# Side-chain swaps in a nanobody against a bacterial DUF4168 protein

The target was a bacterial DUF4168 domain-containing protein, and the sequence used may represent just one domain of it. The site was mostly helical, with exposed hydrophobic side chains among acidic and polar ones.

Target sequence: MKTLLISIFCSVIFISNGFSQAAEEKQRLKYEAEMEQKKKEYINDFVTTLKVDDFQKEIIKQQMESYFEEFKKINMLGLQEFERKTYVQNLDDSHFSDLKAMITEDQMSKIMNALKGKWDPKEEEKKKKRKKKNKS

Starting nanobody (VHH, 118 residues): EVQLVESGGGLVQPGGSLTLSCAASGFVFDIYVMAWYRQAPGKKRELVAGIFLSGTTFYMDSVKGRFTISRDNAKNSVYLQMNSLRAEDTAVYYCAAREPLRNGLTYWGQGTLVTVSS

In silico complex, binder last:
Amino acid sequence: MKTLLISIFCSVIFISNGFSQAAEEKQRLKYEAEMEQKKKEYINDFVTTLKVDDFQKEIIKQQMESYFEEFKKINMLGLQEFERKTYVQNLDDSHFSDLKAMITEDQMSKIMNALKGKWDPKEEEKKKKRKKKNKS
Amino acid sequence: EVQLVESGGGLVQPGGSLTLSCAASGFVFDIYVMAWYRQAPGKKRELVAGIFLSGTTFYMDSVKGRFTISRDNAKNSVYLQMNSLRAEDTAVYYCAAREPLRNGLTYWGQGTLVTVSS
Repeated sequence: MKTLLISIFCSVIFISNGFSQAAEEKQRLKYEAEMEQKKKEYINDFVTTLKVDDFQKEIIKQQMESYFEEFKKINMLGLQEFERKTYVQNLDDSHFSDLKAMITEDQMSKIMNALKGKWDPKEEEKKKKRKKKNKS
Repeated sequence: EVQLVESGGGLVQPGGSLTLSCAASGFVFDIYVMAWYRQAPGKKRELVAGIFLSGTTFYMDSVKGRFTISRDNAKNSVYLQMNSLRAEDTAVYYCAAREPLRNGLTYWGQGTLVTVSS
């Protein structure tokens, strides 16, 4: 009876801790899914502004998605900043090697700008007109 | 003369598997982007999967994890392994070869029918 009560008490404590960890994990997974959806929407919206055929369009979407995944992996390596910048430069130089043959340099430049967060016609117009903040 | 000939289509039950093949001739196969498209009745032809000359592959979201594209440059052939087939995968499947140029031409096969029905 005493041993059973101790086992029940430990099980209750363990279940409570597991529930709290499960709730945190569920919230984290929800947040990640929302960010993934926003990324897909951003990519879809951007690619519709390019004058490309359907073959090129799907390749560009996939290549932009895989770029973000590689960028995320680099940031998870715990690198010093100068090493991280080198890894990102190597990614920028190599990731789109196959795609570059199939699109114009202007299109490739637009893709890179979008990946760096520099695509939004309204935001670009605001940056030209007003932004003299300590943001670069 | 560029020729692409698909084979391997047929009737299969949901959850089943098929392998599509595309035999290519009339061009330097190694330097082309190879792809599979499909067209369901009343719908637009859509890209399913592709493979660059480098061997890098890409897939539409709905087939990731179920379909695998591969190429055999020695046999001038591209394959589509389709697993866990669903009713919505029912379509005519087309092999495509794309010149890796910004104004490149896309060449098409005649298609092979895949029907997924219980």

All structures and effects on binding came from computational prediction, and none was measured. Numbering runs sequentially along each chain rather than following an antibody scheme.

At the start, the binder's Val33, Ala35 and Tyr37 gathered around target Phe55, while its Phe52 and Phe58 lay against target Ile59.

## Round 1: R98W and L101R

With the CDR3 swaps R98W and L101R, predicted binding went up sharply. Binder Arg98 had formed a salt bridge with target Asp53 and touched Phe55, Gln56 and Met102; tryptophan kept only the hydrophobic partners, Phe55 and Met102. Binder Leu101 had merely grazed the target, and Arg101 found no lasting partner.

Elsewhere, binder Tyr32 gained contacts with target Asp98 and Ala101, while binder Arg102 left target Ile103 and Thr104. Covering hydrophobic surface with an indole may have outweighed the lost salt bridge, though neither swap was isolated. The pair became the current lead.

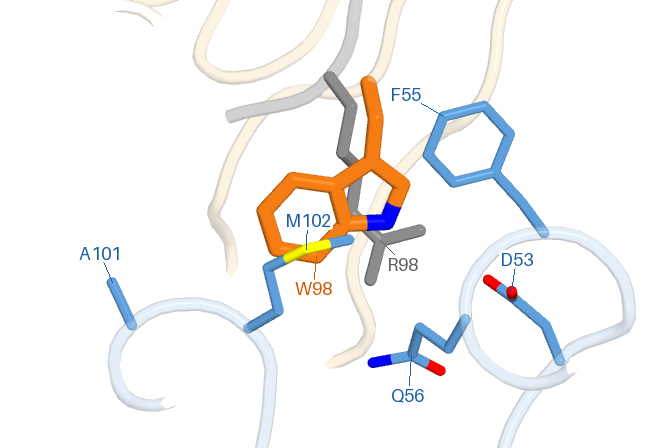
R98W beside target Asp53, Phe55 and Met102, with the old side chain gray, the new one orange and target residues blue. Dashes in these pictures mark polar contacts in a single prediction; some don't hold up in repeat predictions, and the text doesn't count them.

## Round 2: W98V and P100Q

The binder with W98V and P100Q was expected to bind far less avidly than the current lead. Its Val98 still reached target Phe55 but lost Met102, and Gln100, replacing a proline with no stable contact, only brushed target Ala101. Valine was probably too small to stand in for the indole. Both swaps were dropped.

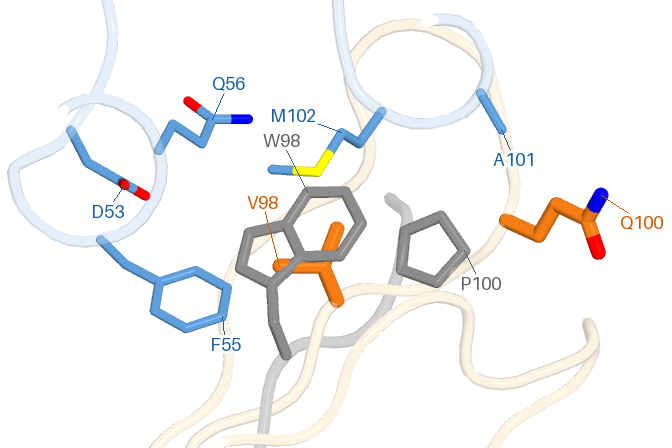
W98V and P100Q with target Phe55, Ala101 and Met102.

## Round 3: A35Y and W98F

A35Y and W98F rendered the modelled binder far less potent at binding. Binder Ala35, in CDR1, and Trp98 had both rested on target Phe55. Tyrosine may have crowded that spot, but the variant could not be placed reliably, so there were no new contacts to check.

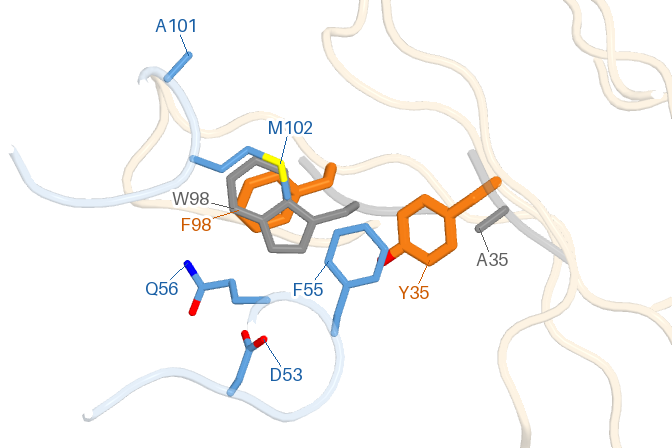
A35Y and W98F near target Phe55 and Met102.

## Round 4: V33I and T106W

Computed binding went down with V33I in CDR1 and T106W in CDR3. Binder Ile33 kept valine's partners, target Phe55 and Met102. Binder Trp106 touched Phe55 as threonine had and added a hydrogen bond to target Asp53. However, binder Trp98 lost Phe55, suggesting that the larger side chains competed for room around that ring.

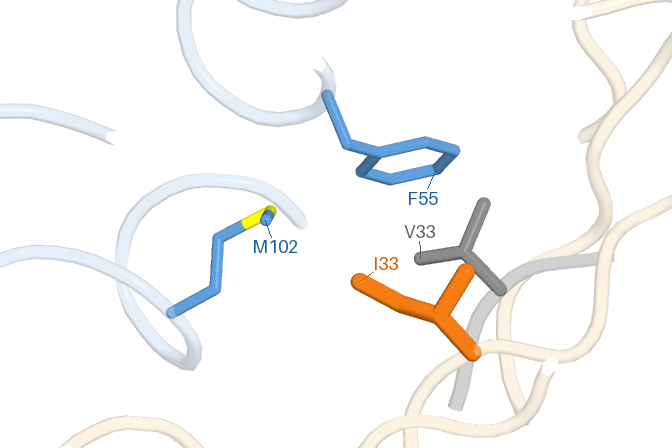
V33I beside target Phe55 and Met102.

## Round 5: F58Y and T106F

With F58Y and T106F, the binder was predicted to bind much less avidly than the current lead. Its Phe58, in CDR2, had lain against target Ile59 and Gln62, and its Thr106 against target Phe55. Both swaps added bulk at the interface, but without a dependable model of the complex, neither could be singled out.

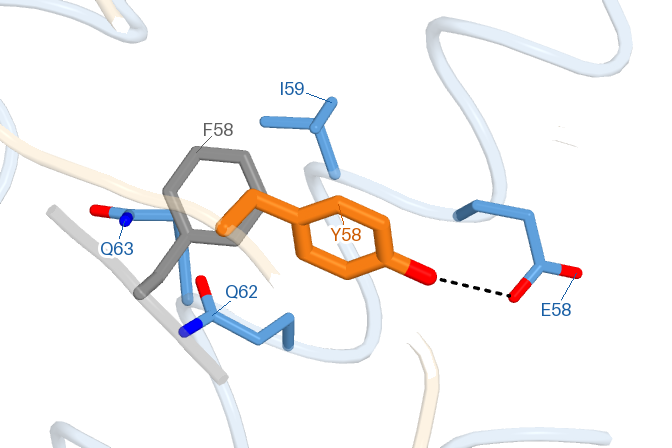
F58Y with target Glu58, Ile59, Gln62 and Gln63.

## Round 6: R102P

R102P left the binder far less potent in predicted binding, with no well-defined placement. Binder Arg102 had no persistent target contact at this stage, so lost contacts did not explain it. Proline restricts the backbone and removes its amide hydrogen, which may have distorted CDR3.

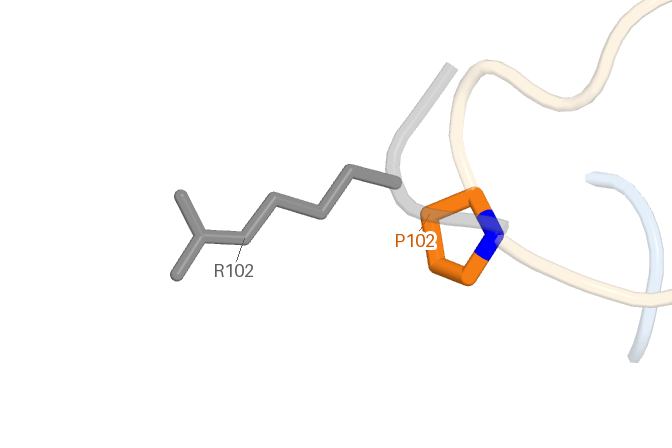
R102P overlaid on the earlier design's pose, with no target residue near enough to draw.

## Round 7: P100N and T106L

With P100N and T106L, modelled binding went up. Binder position 100 made no steady contact as either residue, and Leu106 met target Phe55 as threonine had. Binder Tyr32 and Ala35 actually lost some packing, so the contacts offered no clear explanation. Leucine may have suited the aromatic ring better, or removing proline may have relaxed the loop. Both swaps entered the current lead.

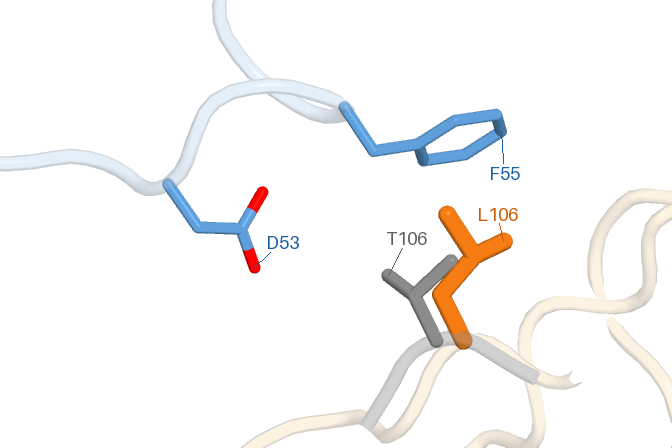
T106L beside target Asp53 and Phe55.

## Round 8: R102P

The binder carrying R102P on this new background was expected to bind far less avidly than the current lead. Again its Arg102 had no regular partner, and again the variant could not be positioned with confidence. The repeat supported an effect on loop shape.

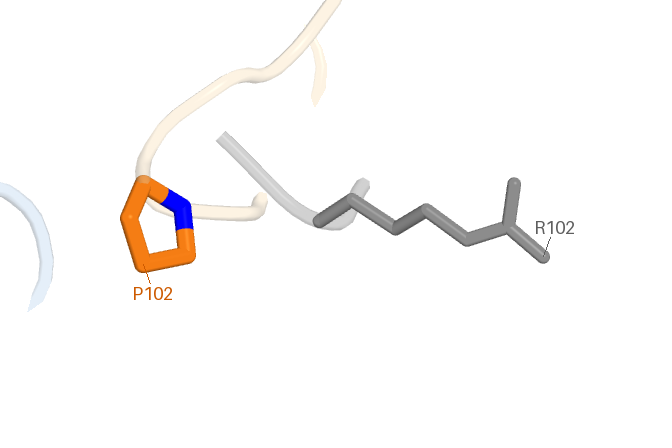
R102P superimposed on the earlier design's pose, with no target residue within drawing range.

## Round 9: S54D and L106Q

S54D and L106Q made the binder much less potent in computed binding, and no trustworthy complex emerged. Binder Ser54, in CDR2, had hydrogen-bonded to target Asp98, so aspartate there would probably face a like charge. Glutamine meanwhile put a polar group where binder Leu106 had met target Phe55. Either could have been responsible.

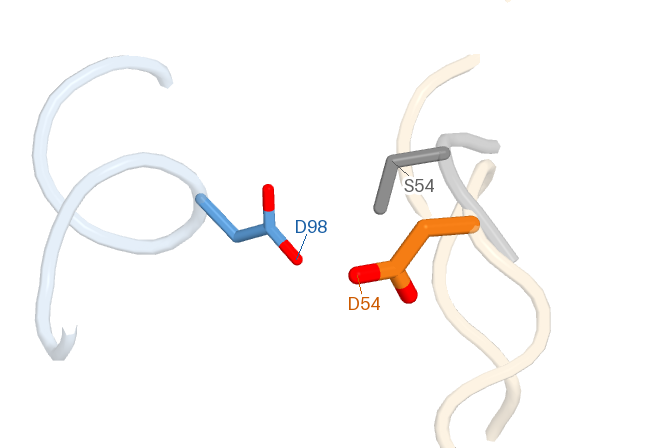
S54D beside target Asp98.

## Round 10: W98F

With W98F alone, predicted binding went down steeply. Binder Phe98 held on to target Phe55 but no longer reached Met102. This isolated the value of tryptophan: an aromatic ring was not enough, and the indole's larger surface probably mattered.

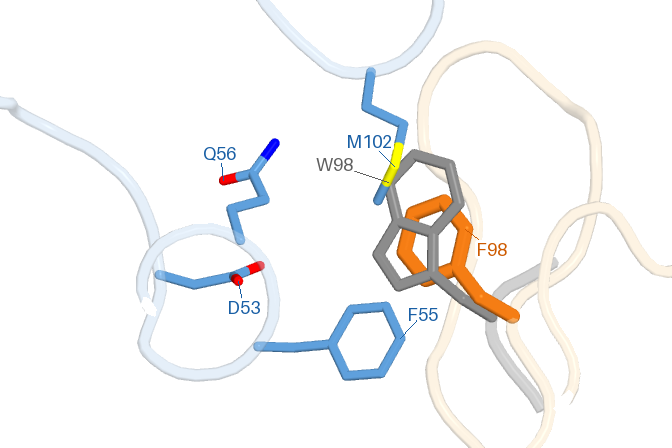
W98F with target Asp53, Phe55, Gln56 and Met102.

## Round 11: W98F and L106Y

With W98F and L106Y, the modelled binder bound far less avidly than the current lead. This time its Phe98 touched target Phe55, Gln56 and Met102, while its Tyr106 kept leucine's contact with Phe55 and added a hydrogen bond to target Asp53. These contacts did not account for the loss; reaching the same partners evidently did not guarantee an equally good fit.

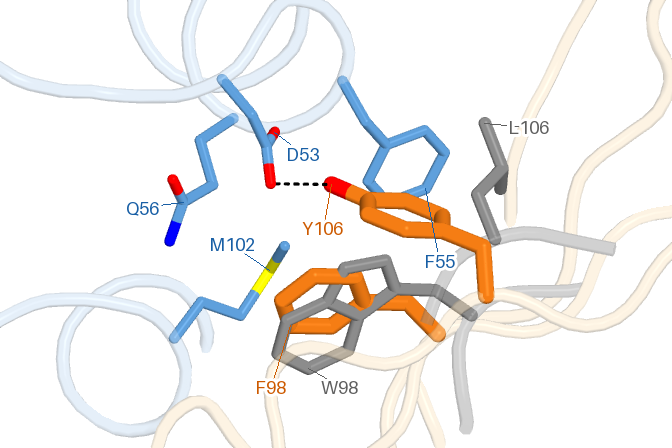
W98F and L106Y among target Asp53, Phe55, Gln56 and Met102.

## Round 12: F58L

F58L rendered the binder more potent in predicted binding. Its Leu58 lay against target Ile59 and Gln62, just as phenylalanine had. The gains appeared in CDR3, where Trp98 reached target Asp53, Arg101 touched target Ala101, and Arg102 made a main-chain hydrogen bond with that alanine's backbone. The smaller side chain may have let the whole nanobody settle differently. This variant became the current lead.

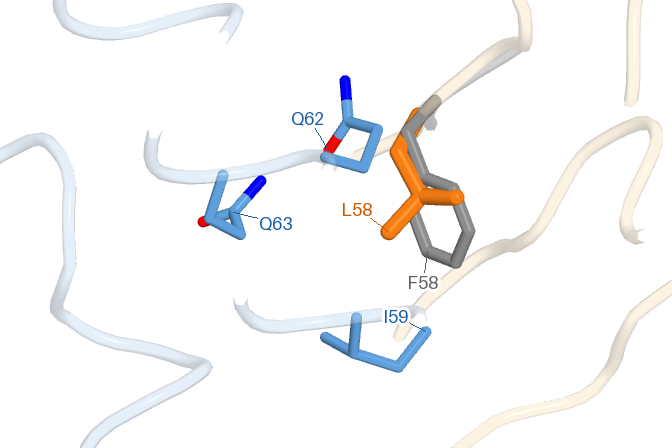
F58L beside target Ile59, Gln62 and Gln63.

## Round 13: Y32R and L106F

Computed binding fell a long way with Y32R and L106F. Binder Tyr32, in CDR1, had hydrogen-bonded to the backbone of target Asp98 and covered that residue, Ala101 and Met102; arginine retained only Ala101. Binder Phe106 stayed on target Phe55, but binder Arg102 lost its bond to target Ala101. Losing tyrosine's contacts was a plausible cause, although the larger residue at 106 could have contributed.

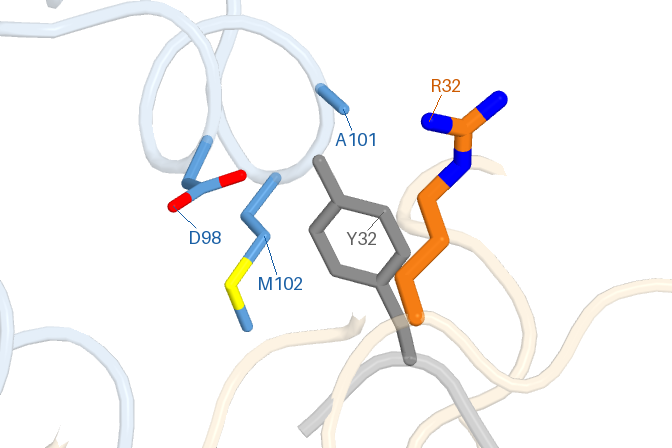
Y32R with target Asp98, Ala101 and Met102.

## Round 14: R102P and N103D

The binder with R102P and N103D was predicted to bind far less avidly than the current lead. By now its Arg102 made backbone hydrogen bonds to target Gln56 and Ala101 and lay along Met102, Ile103 and Thr104, whereas its Asn103 had no stable partner. The variant had no convincing placement. Proline had been costly even without those contacts, so backbone restriction remained the likelier explanation.

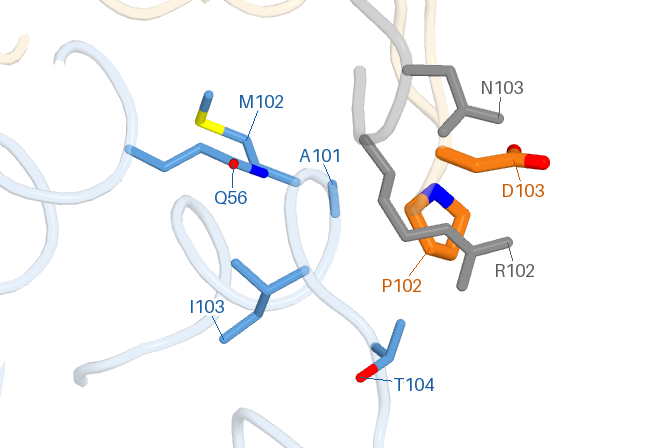
R102P and N103D near target Gln56, Ala101, Met102, Ile103 and Thr104.

## Round 15: T56N and R102P

T56N and R102P rendered the modelled binder far less potent at binding, leaving its orientation uncertain. Binder Thr56, in CDR2, had hydrogen-bonded to target Asp98. Asparagine can make such bonds too, but the accompanying proline prevented any judgment of it.

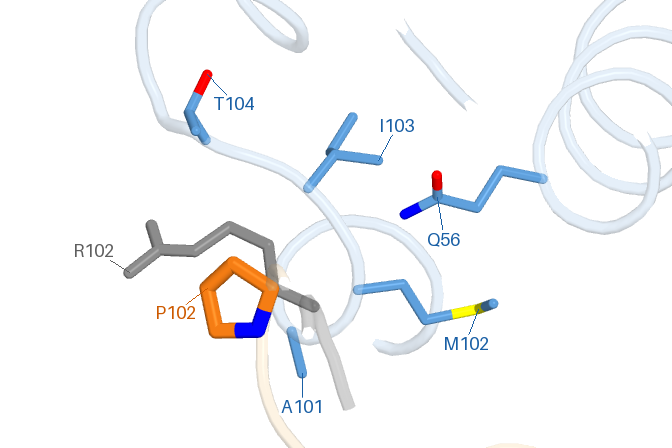
R102P with target Gln56, Ala101 and Met102.

## Round 16: T57S and R102P

With T57S and R102P, expected binding dropped sharply, again without a reliable complex. Binder Thr57 had made no consistent target contact, and serine was a conservative CDR2 replacement. The proline was probably sufficient to explain the result.

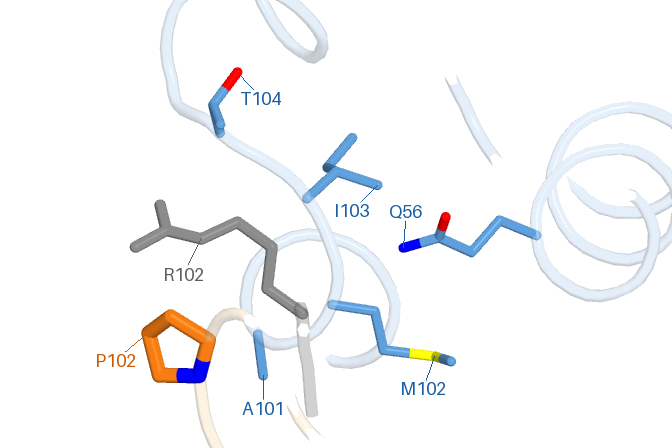
R102P near target Ala101, Ile103 and Thr104.

## Round 17: W98R and R101P

The binder with W98R and R101P was expected to bind less avidly than the current lead. Its Arg98 restored the salt bridge to target Asp53 and kept Phe55, but gave up Gln56 and Met102. Binder Pro101 touched target Met102 as well as Ala101, while binder Val33 lost Met102 and binder Arg102 lost its bond to Ala101 and its contact with target Ile103. The salt bridge apparently could not offset the missing indole, the altered loop, or both.

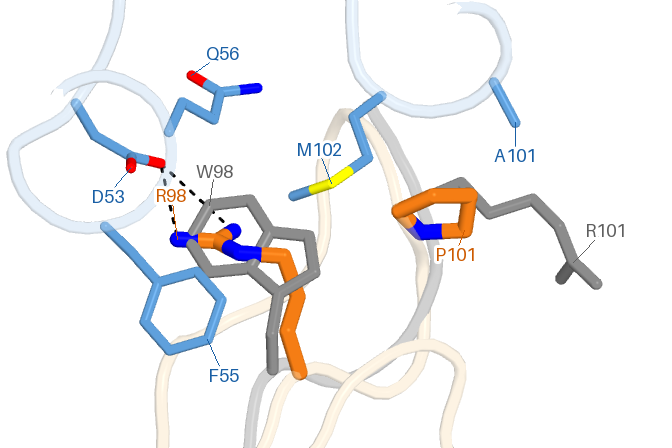
W98R and R101P with target Asp53, Phe55, Ala101 and Met102.

## Round 18: Y32F and F52R

Y32F and F52R made the binder far less potent in predicted binding. The first removed the hydroxyl from binder Tyr32, its likely link to the backbone of target Asp98. The second put a charge where binder Phe52, in CDR2, had covered target Ile59 and Asp98. No credible arrangement emerged, and the two effects could not be separated.

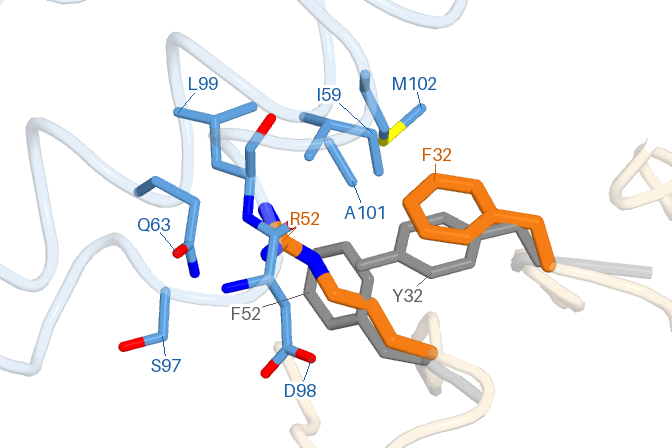
Y32F and F52R overlaid on the earlier design's pose, near target Ile59, Asp98, Ala101 and Met102.

## The final design and what this target wants

The best design came from round 12 and carried F58L, R98W, P100N, L101R and T106L. It was predicted to bind far better than the starting nanobody, with a confidently modelled interface.

Final sequence: EVQLVESGGGLVQPGGSLTLSCAASGFVFDIYVMAWYRQAPGKKRELVAGIFLSGTTLYMDSVKGRFTISRDNAKNSVYLQMNSLRAEDTAVYYCAAWENRRNGLLYWGQGTLVTVSS

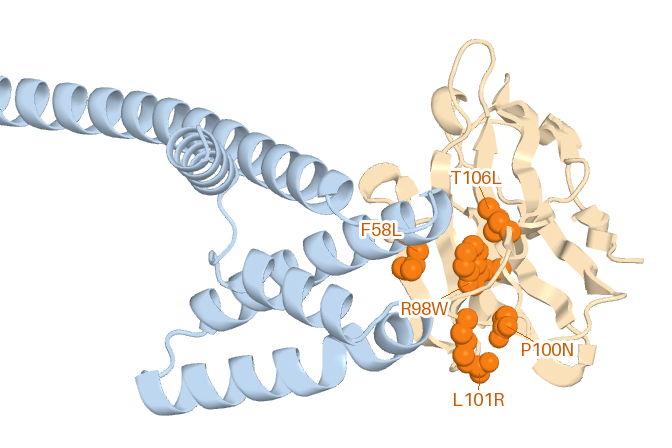
The final complex, with the target pale blue, the binder pale orange and side chains that differ from the start as orange spheres.

The predictions favored hydrophobic cover over target Phe55 and Met102, with tryptophan at binder position 98 and Val33, Ala35, Tyr37 and Leu106 around the Phe55 ring. Against target Ile59 and Gln62, they preferred leucine to phenylalanine at binder position 58. The best design also kept Phe52 on target Ile59, neutral hydrogen-bond donors (Tyr32, Ser54 and Thr56) around target Asp98, a salt bridge from Asp61 to target Lys40, and Arg102 along target residues 101 to 104.

The clearest things to avoid in the binder were proline at 102 and phenylalanine at 98, each tested alone. Paired swaps argued more tentatively against aromatics at 35 or 106, valine at 98, an acid at 54, and arginine at 32 or 52. No variant that gained a hydrogen bond or salt bridge to target Asp53 improved predicted binding, so well-fitted hydrophobic packing appeared to be the better investment.